# A helical minibinder on the surface of RbcX

The binder covered a long strip of RbcX, a cyanobacterial chaperone that assists Rubisco assembly. The strip followed the target's N-terminal helix, with small and aliphatic side chains at one end and aromatic ones farther along. It was bordered on one side by a short helix and an arginine-bearing loop, and on the other by a loop rich in leucine, phenylalanine and proline.

Target sequence: MNSKRLASAAAKTLQTYVTFQAVKLIIEQLNETNPSQAIWLRQYATEHPIRDDDEFLSELIGERKDLVFRILTVRAEIADTVLEFLPELVRSNITQANINLRRLMLERLTQTSDISSDSDETSSHPELDAQPERDSQE

Starting binder, 77 residues: DIFRWLLRRLKRALDSGNEEALELLIRILKKVIDLWIFIFVNGGDGDDDSDDVRERAKELIREIIELMAEFRRKFRQ

Predicted structure:
Amino acid sequence: MNSKRLASAAAKTLQTYVTFQAVKLIIEQLNETNPSQAIWLRQYATEHPIRDDDEFLSELIGERKDLVFRILTVRAEIADTVLEFLPELVRSNITQANINLRRLMLERLTQTSDISSDSDETSSHPELDAQPERDSQE
Amino acid sequence: DIFRWLLRRLKRALDSGNEEALELLIRILKKVIDLWIFIFVNGGDGDDDSDDVRERAKELIREIIELMAEFRRKFRQ
């Protein structure tokens, strides 16, 4: 009984680590391609603790869905690397957390679509309208 | 490095069901994660390193070393 609780706690703690590594990598990538976005995300991380990674990500949806998609993708990839030493429970936790957040992002898109224009609304987040992007020219 | 050390011991403790080892390893892991997040977010990556940030990091490192020493004493038997 306590072993299952402790295994779950270890898996959740390792998920937080993987989320942190994903955020760090993305900030490093943004420093190369769009430094103003790297500064923004780093400031966001000072105001929203990465240690509470589910809340960190769910609140980021409202500001930068594009970054949330990148973080979820990257943390799944990192989990594959880290999992050579860990039970499947960690991969399962990250997979389920990603599914939950992707569903939440879809639900919020439906809500903003209702509000912002009329029917067809992919521009409801103009500040987030895309990733910071490489067309900042490399 | 410390993270790989932790992962190997976590796997061993999970496989054997050693709950006391698991509890201590989880505490160490949380402190290590707190240290890495703290350094990355608050000081070491492009900001001026204030004496306060360095002292907090040293305190976390000391706590981690003490917990690792405790783990080695308890579980190297």

The binder's first two helices formed the interface, with helix 2 running along most of the strip. Each variant was compared with the reference, the best design up to that point. All structures and binding outcomes described here were computed, and none was measured.

## The C-terminal end of helix 2

When the binder carried p.Ile37Gln, its predicted affinity for the target fell. Ile37 had rested against the target's Phe20 and Ile50, whereas the glutamine lay against Pro49 and hydrogen-bonded to the backbone of Ile50. In this setting, the polar bond and some new packing by neighbouring binder residues apparently did not repay the lost hydrophobic contact.

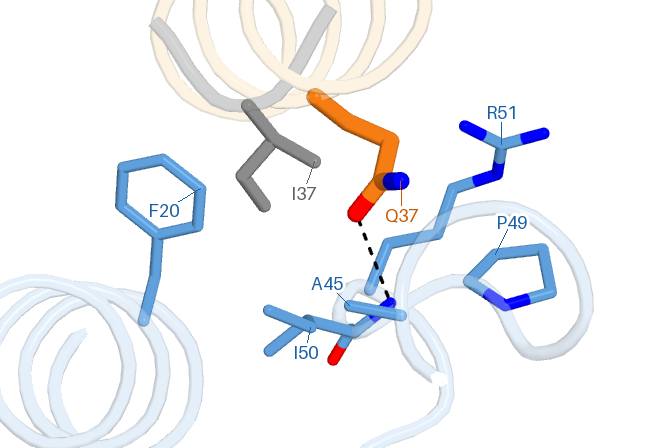
The p.Ile37Gln replacement near target Phe20, Pro49 and Ile50, with the old side chain in gray, the new one in orange and target residues in blue. Only one of the repeated predictions is pictured each time, with dashes for its possible hydrogen bonds; the discussion ignores those that don't recur across predictions.

The p.Asp45Gln variant was modelled to bind about as well as the reference. This position lay in the binder loop after helix 2, and neither side chain made lasting contact with RbcX, which probably explains why removing the charge mattered little.

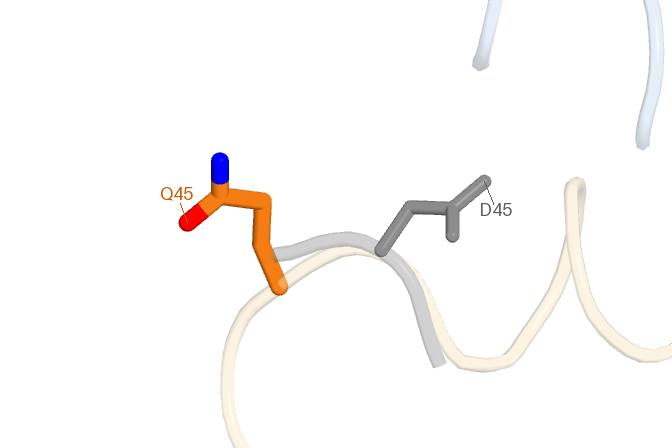
The p.Asp45Gln replacement, with the old binder laid onto the new pose and no target residue close enough to draw.

With p.Ile37Met, the computed outcome was a decline in binding. Methionine still reached the target's Phe20 and Ile50, but the binder's Trp36 lost target Tyr17, and its Phe40 lost Lys24 while gaining Ala45. A longer, unbranched side chain may have seated this end of the helix less well, so hydrophobicity alone did not seem sufficient.

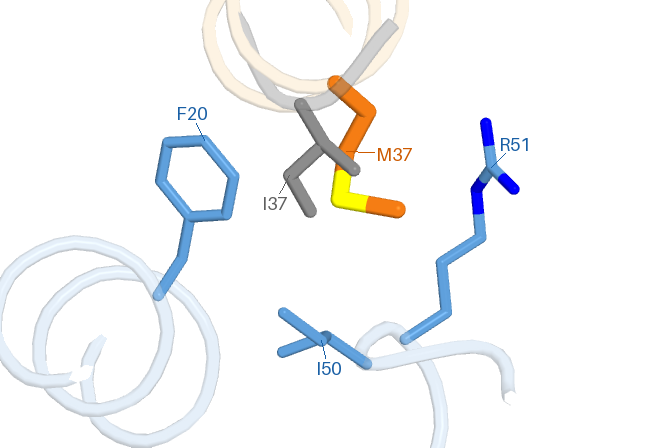
The p.Ile37Met replacement beside target Phe20, Ile50 and Arg51.

The predicted effect of p.Val41Leu on affinity was beneficial. Valine had touched Thr46 on the target's short helix, and leucine met the adjacent Ala45 instead. Its extra reach may have suited the small, nonpolar alanine, and leucine is also a better helix former than valine. This variant became the reference.

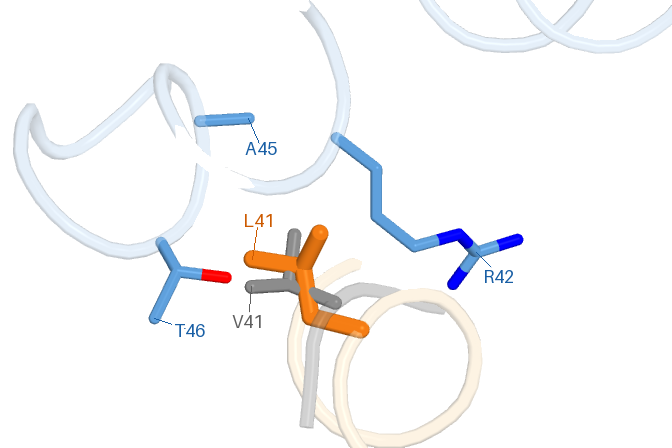
The p.Val41Leu replacement beside target Arg42, Ala45 and Thr46.

Once the binder carried p.Leu41Pro, its expected affinity dropped steeply. Proline touched target Thr46 in place of Ala45, but valine had done the same, so that switch hardly accounted for so large a loss. More telling, the binder's Phe40 lost its backbone hydrogen bond to target Arg42, and Ile37 moved from target Ile50 to Arg51. Proline lacks the amide hydrogen that would normally bond to the preceding turn, and it probably distorted the end of the helix. Leu41 stayed.

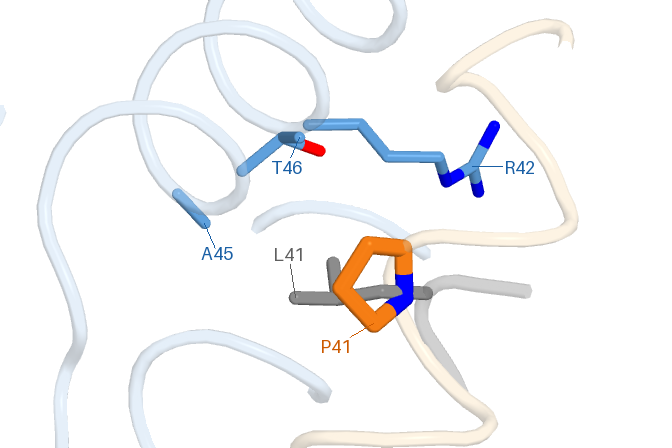
The p.Leu41Pro replacement with target Arg42, Ala45 and Thr46.

## The central strip and the N-terminal patch

In the prediction, p.Leu29Ile gave about as good a binder as the reference. Leu29, midway along helix 2, had sat against the target's Thr13 and Leu14, which isoleucine only grazed. In helix 1, the binder's Phe3 lost target Leu14 while its Leu10 picked up Ala10. The site seemed to accept either aliphatic shape, and leucine was retained.

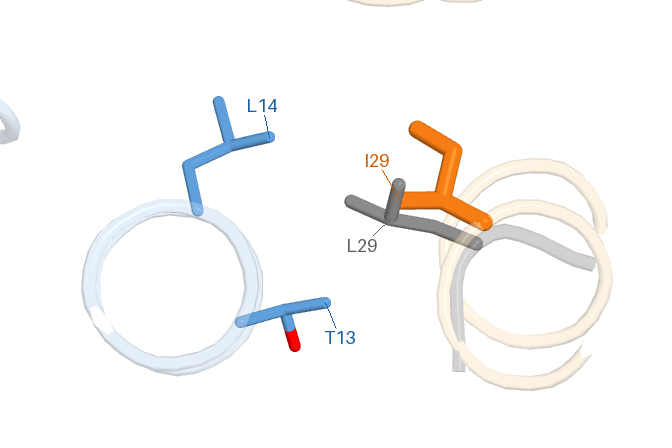
The p.Leu29Ile replacement opposite target Thr13 and Leu14.

Introducing p.Leu7Val left computed binding essentially unchanged. Leu7, in helix 1, had bridged the target's Leu14, Phe85 and Leu86. Valine kept only Phe85, with which the binder's Lys11 lost contact. A smaller hydrophobic side chain appeared to be enough here, though it offered no advantage.

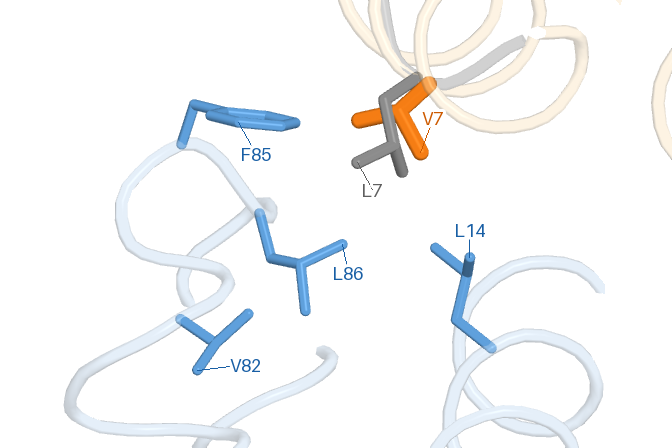
The p.Leu7Val replacement among target Leu14, Val82, Phe85 and Leu86.

For p.Lys30Trp, no real effect on affinity was expected. In the reference, Lys30 only brushed the target's Thr13 and Arg51. Tryptophan lay against both, reached Thr16 and formed a hydrogen bond with Thr13, while also removing a positive charge near the arginine. The contacts did not explain why this brought no gain, and Lys30 remained.

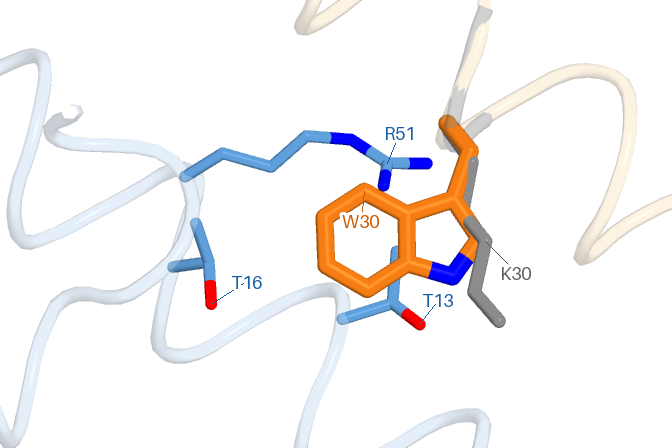
The p.Lys30Trp replacement beside target Thr13, Thr16 and Arg51.

With p.Leu7Gly in the binder, predicted affinity fell sharply. Leucine's packing against the target's Leu14, Phe85 and Leu86 gave way to glancing contact with Phe85, Leu86 and Pro87. Since valine had been tolerated, the likely problem was having no side chain at all against this hydrophobic patch, perhaps compounded by glycine's tendency to loosen a helix.

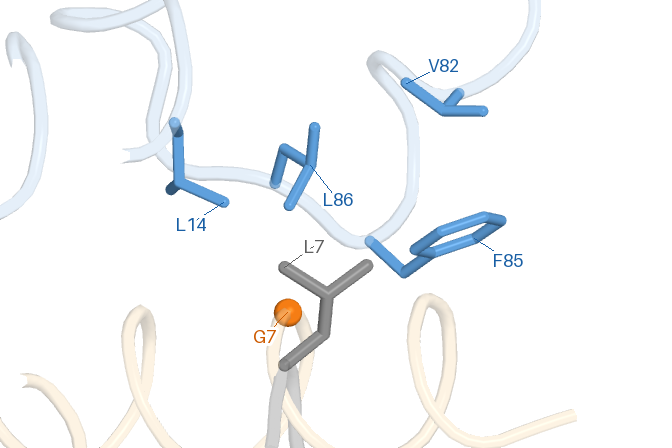
The p.Leu7Gly replacement among target Leu14, Val82, Phe85 and Leu86.

Against RbcX, the p.Glu19Asn variant was computed to be on a par with the reference. Glu19, early in helix 2, had touched the target's Asn2, Ser3 and Leu6 and hydrogen-bonded to Ser3, including its backbone. The shorter asparagine kept contact with Ser3 and Leu6 but made no such bonds, and the binder's Lys11 again lost target Phe85. Hydrogen bonds at this edge probably competed with water and contributed little.

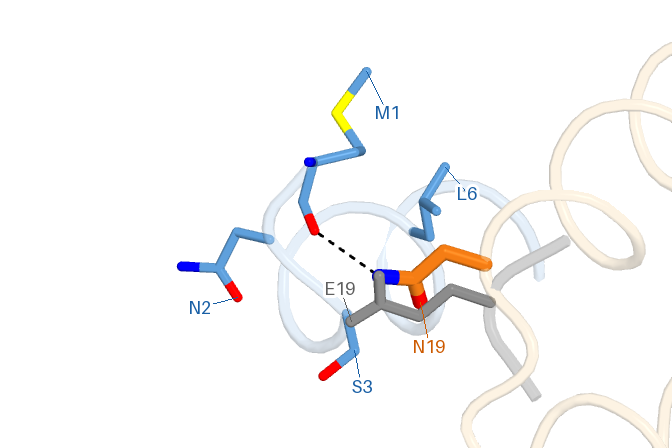
The p.Glu19Asn replacement near target Met1, Asn2, Ser3 and Leu6.

## Along helix 2 and into the following loop

The replacement p.Trp36Glu produced an improvement in predicted binding. Tryptophan had lain against the target's Tyr17 and Phe20. Glutamate preserved both contacts and added a hydrogen bond to Gln21, while the binder's Ile33 gained contact with target Thr16. Glutamate's methylene groups can rest on aromatic rings as its carboxylate accepts a bond from an amide, which may have suited this mixed surface better than a bulky indole. The design with both Glu36 and Leu41 became the reference.

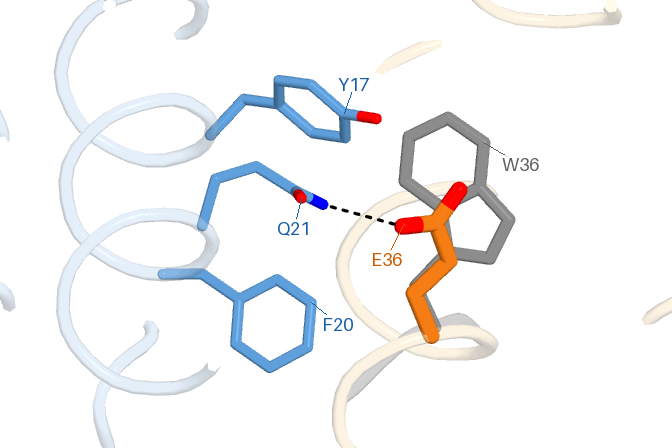
The p.Trp36Glu replacement with target Tyr17, Phe20 and Gln21.

The computed effect of p.Gly43Ser on affinity was negligible. Like position 45, this residue belonged to the binder loop beyond helix 2, and neither glycine nor serine engaged the target consistently. The loop apparently had room for a small side chain, but the replacement was not kept.

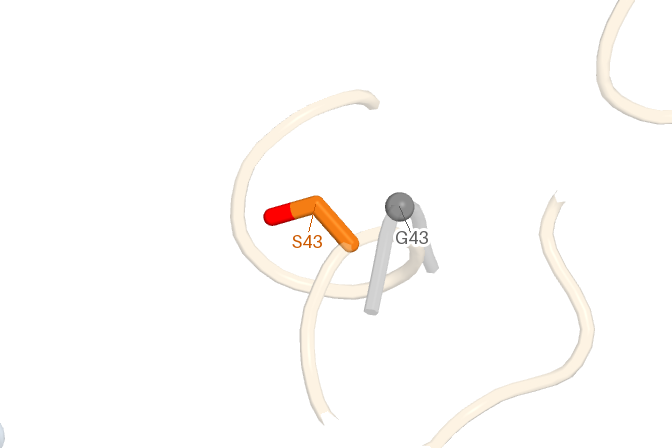
The p.Gly43Ser replacement, with no target residue near enough to be drawn.

When the binder carried p.Glu23Ala, its modelled affinity held steady. Glu23 had leaned on the target's Leu6, which alanine scarcely reached, and the binder's Phe3 lost contact with target Val82. The binder's Glu19 and Leu22 also covered Leu6, which may have made the glutamate dispensable.

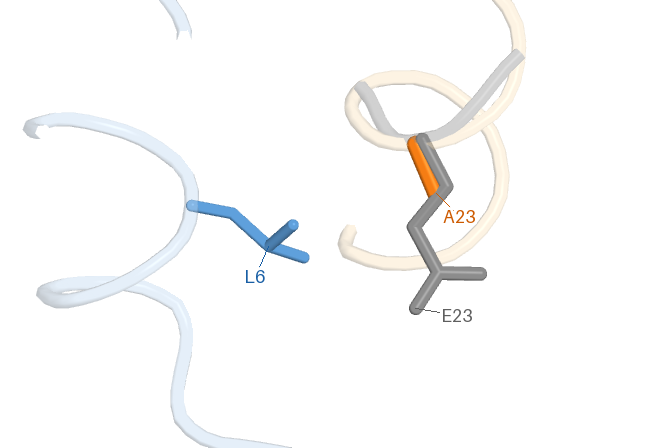
The p.Glu23Ala replacement beside target Leu6.

Made on the current reference, p.Ile37Gln was predicted to bind about as well as the isoleucine version. Glutamine again hydrogen-bonded to the backbone of target Ile50, but this time it preserved the packing against Phe20 and Ile50. Elsewhere, the binder's Leu29 and Phe40 gained target Tyr17 and Glu28, respectively, while helix 1 lost contacts with target Val82, Leu83 and Phe85. The retained packing may explain why the earlier penalty disappeared. The background now differed at both positions 36 and 41, so neither could be credited alone. Ile37 stayed.

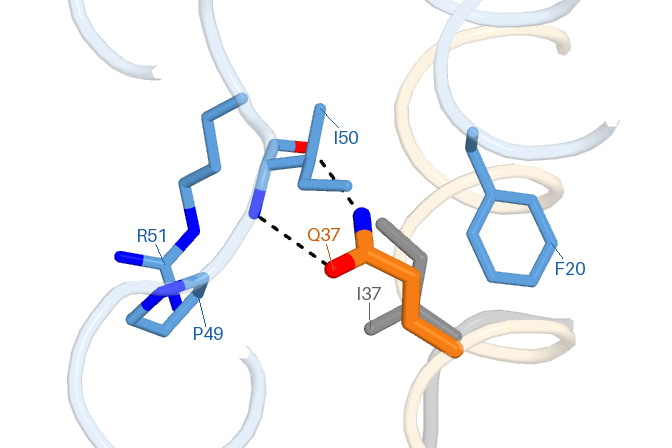
The p.Ile37Gln replacement near target Phe20, Pro49, Ile50 and Arg51.

## The two flanks of the interface

Substituting p.Asp15Ala made no appreciable difference to expected binding. Asp15, late in helix 1, had only skimmed the target's Pro87, and alanine made no persistent contact. The position seemed too peripheral for its charge to matter.

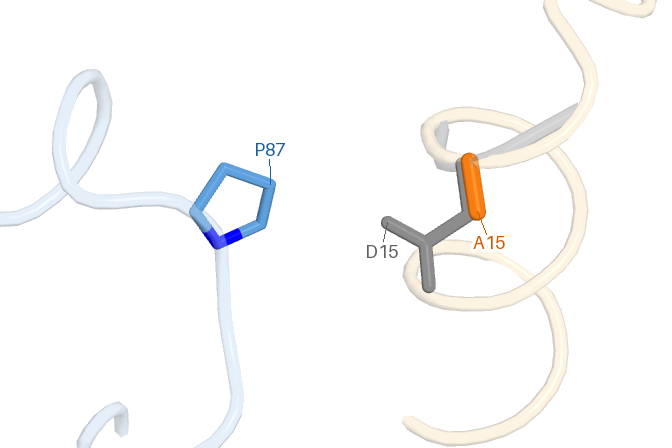
The p.Asp15Ala replacement near target Pro87.

The predicted effect of p.Leu10Arg on affinity was strongly detrimental. The binder's Leu10 had been in contact with target Leu14, whereas arginine lay against Pro87. Along helix 1, Phe3, Leu7 and Lys11 lost the target's Val82, Leu83 and Phe85, respectively, although the binder's Arg4 gained Phe85. The same losses had accompanied the preceding glutamine variant without a penalty, so they were unlikely to be the whole cause. More probably, a long charged side chain could not take leucine's place in these nonpolar surroundings.

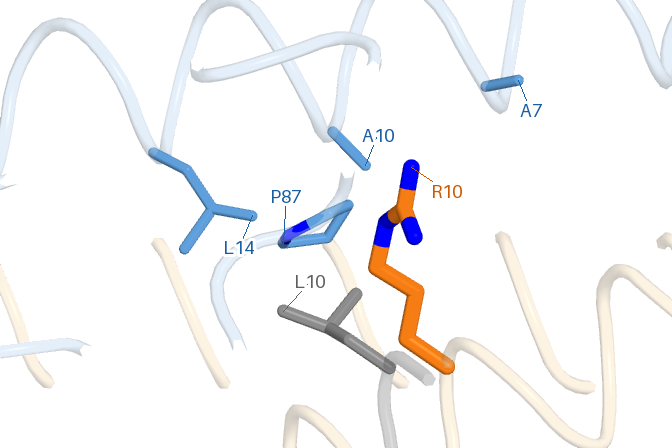
The p.Leu10Arg replacement among target Ala7, Ala10, Leu14 and Pro87.

With p.Phe40Tyr, the binder's computed affinity stayed about level. Tyrosine kept phenylalanine's contacts with the target's Phe20, Lys24 and Ile27 and the backbone hydrogen bond to Arg42, but no longer packed against that arginine. The binder's Phe3 and Lys11 also lost target Val82 and Phe85, respectively. The shared ring probably did most of the work, with the hydroxyl adding no evident benefit, and Phe40 was retained.

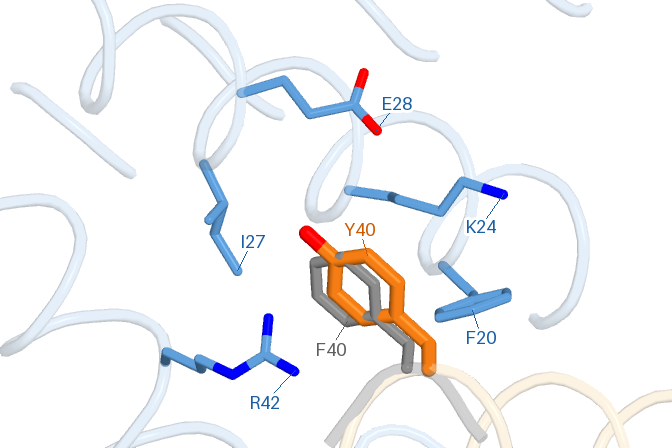
The p.Phe40Tyr replacement among target Phe20, Lys24, Ile27, Glu28 and Arg42.

## What the RbcX surface asked of a binder

The best design overall was p.Trp36Glu/p.Val41Leu. It was predicted to bind far better than the starting design, and its interface was modelled with confidence.

Final binder: DIFRWLLRRLKRALDSGNEEALELLIRILKKVIDLEIFIFLNGGDGDDDSDDVRERAKELIREIIELMAEFRRKFRQ

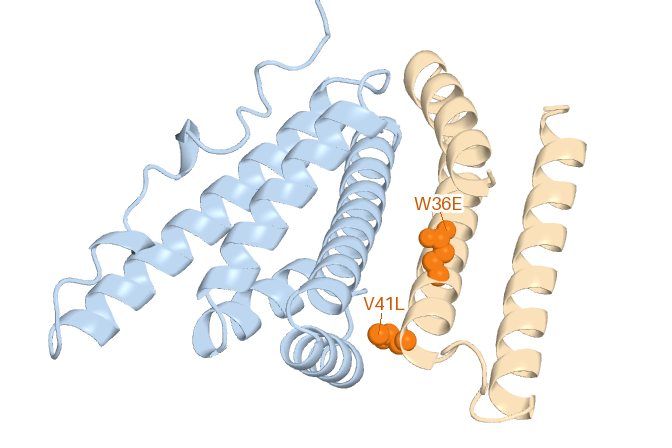
The final complex, with the target in pale blue, the binder in pale orange and the side chains that differ from the start as orange spheres.

The predictions favored a hydrophobic face on helix 1, with leucine or valine at binder position 7 facing the target's Phe85 loop and leucine at position 10 against target Leu14. On helix 2, they accepted leucine or isoleucine at position 29, opposite target Thr13 and Leu14. The binder's Phe3, Leu14, Leu22, Ile26 and Ile33 extended this nonpolar face, and its Asp34 formed a salt bridge with target Arg51, but none of these was varied.

Both predicted gains came toward the end of helix 2. There the models favored Glu36 against the target's Tyr17, Phe20 and Gln21, and Leu41 against target Ala45. Between them, isoleucine was the dependable choice at position 37 for target Phe20 and Ile50, with glutamine matching it only in the later background. Either phenylalanine or tyrosine served at position 40, with its backbone bonded to target Arg42.

Binder positions 15, 19, 23, 30, 43 and 45 tolerated the replacements tried without any predicted gain. The predictions argued against methionine at position 37 and, most strongly, against glycine at 7, arginine at 10 and proline at 41.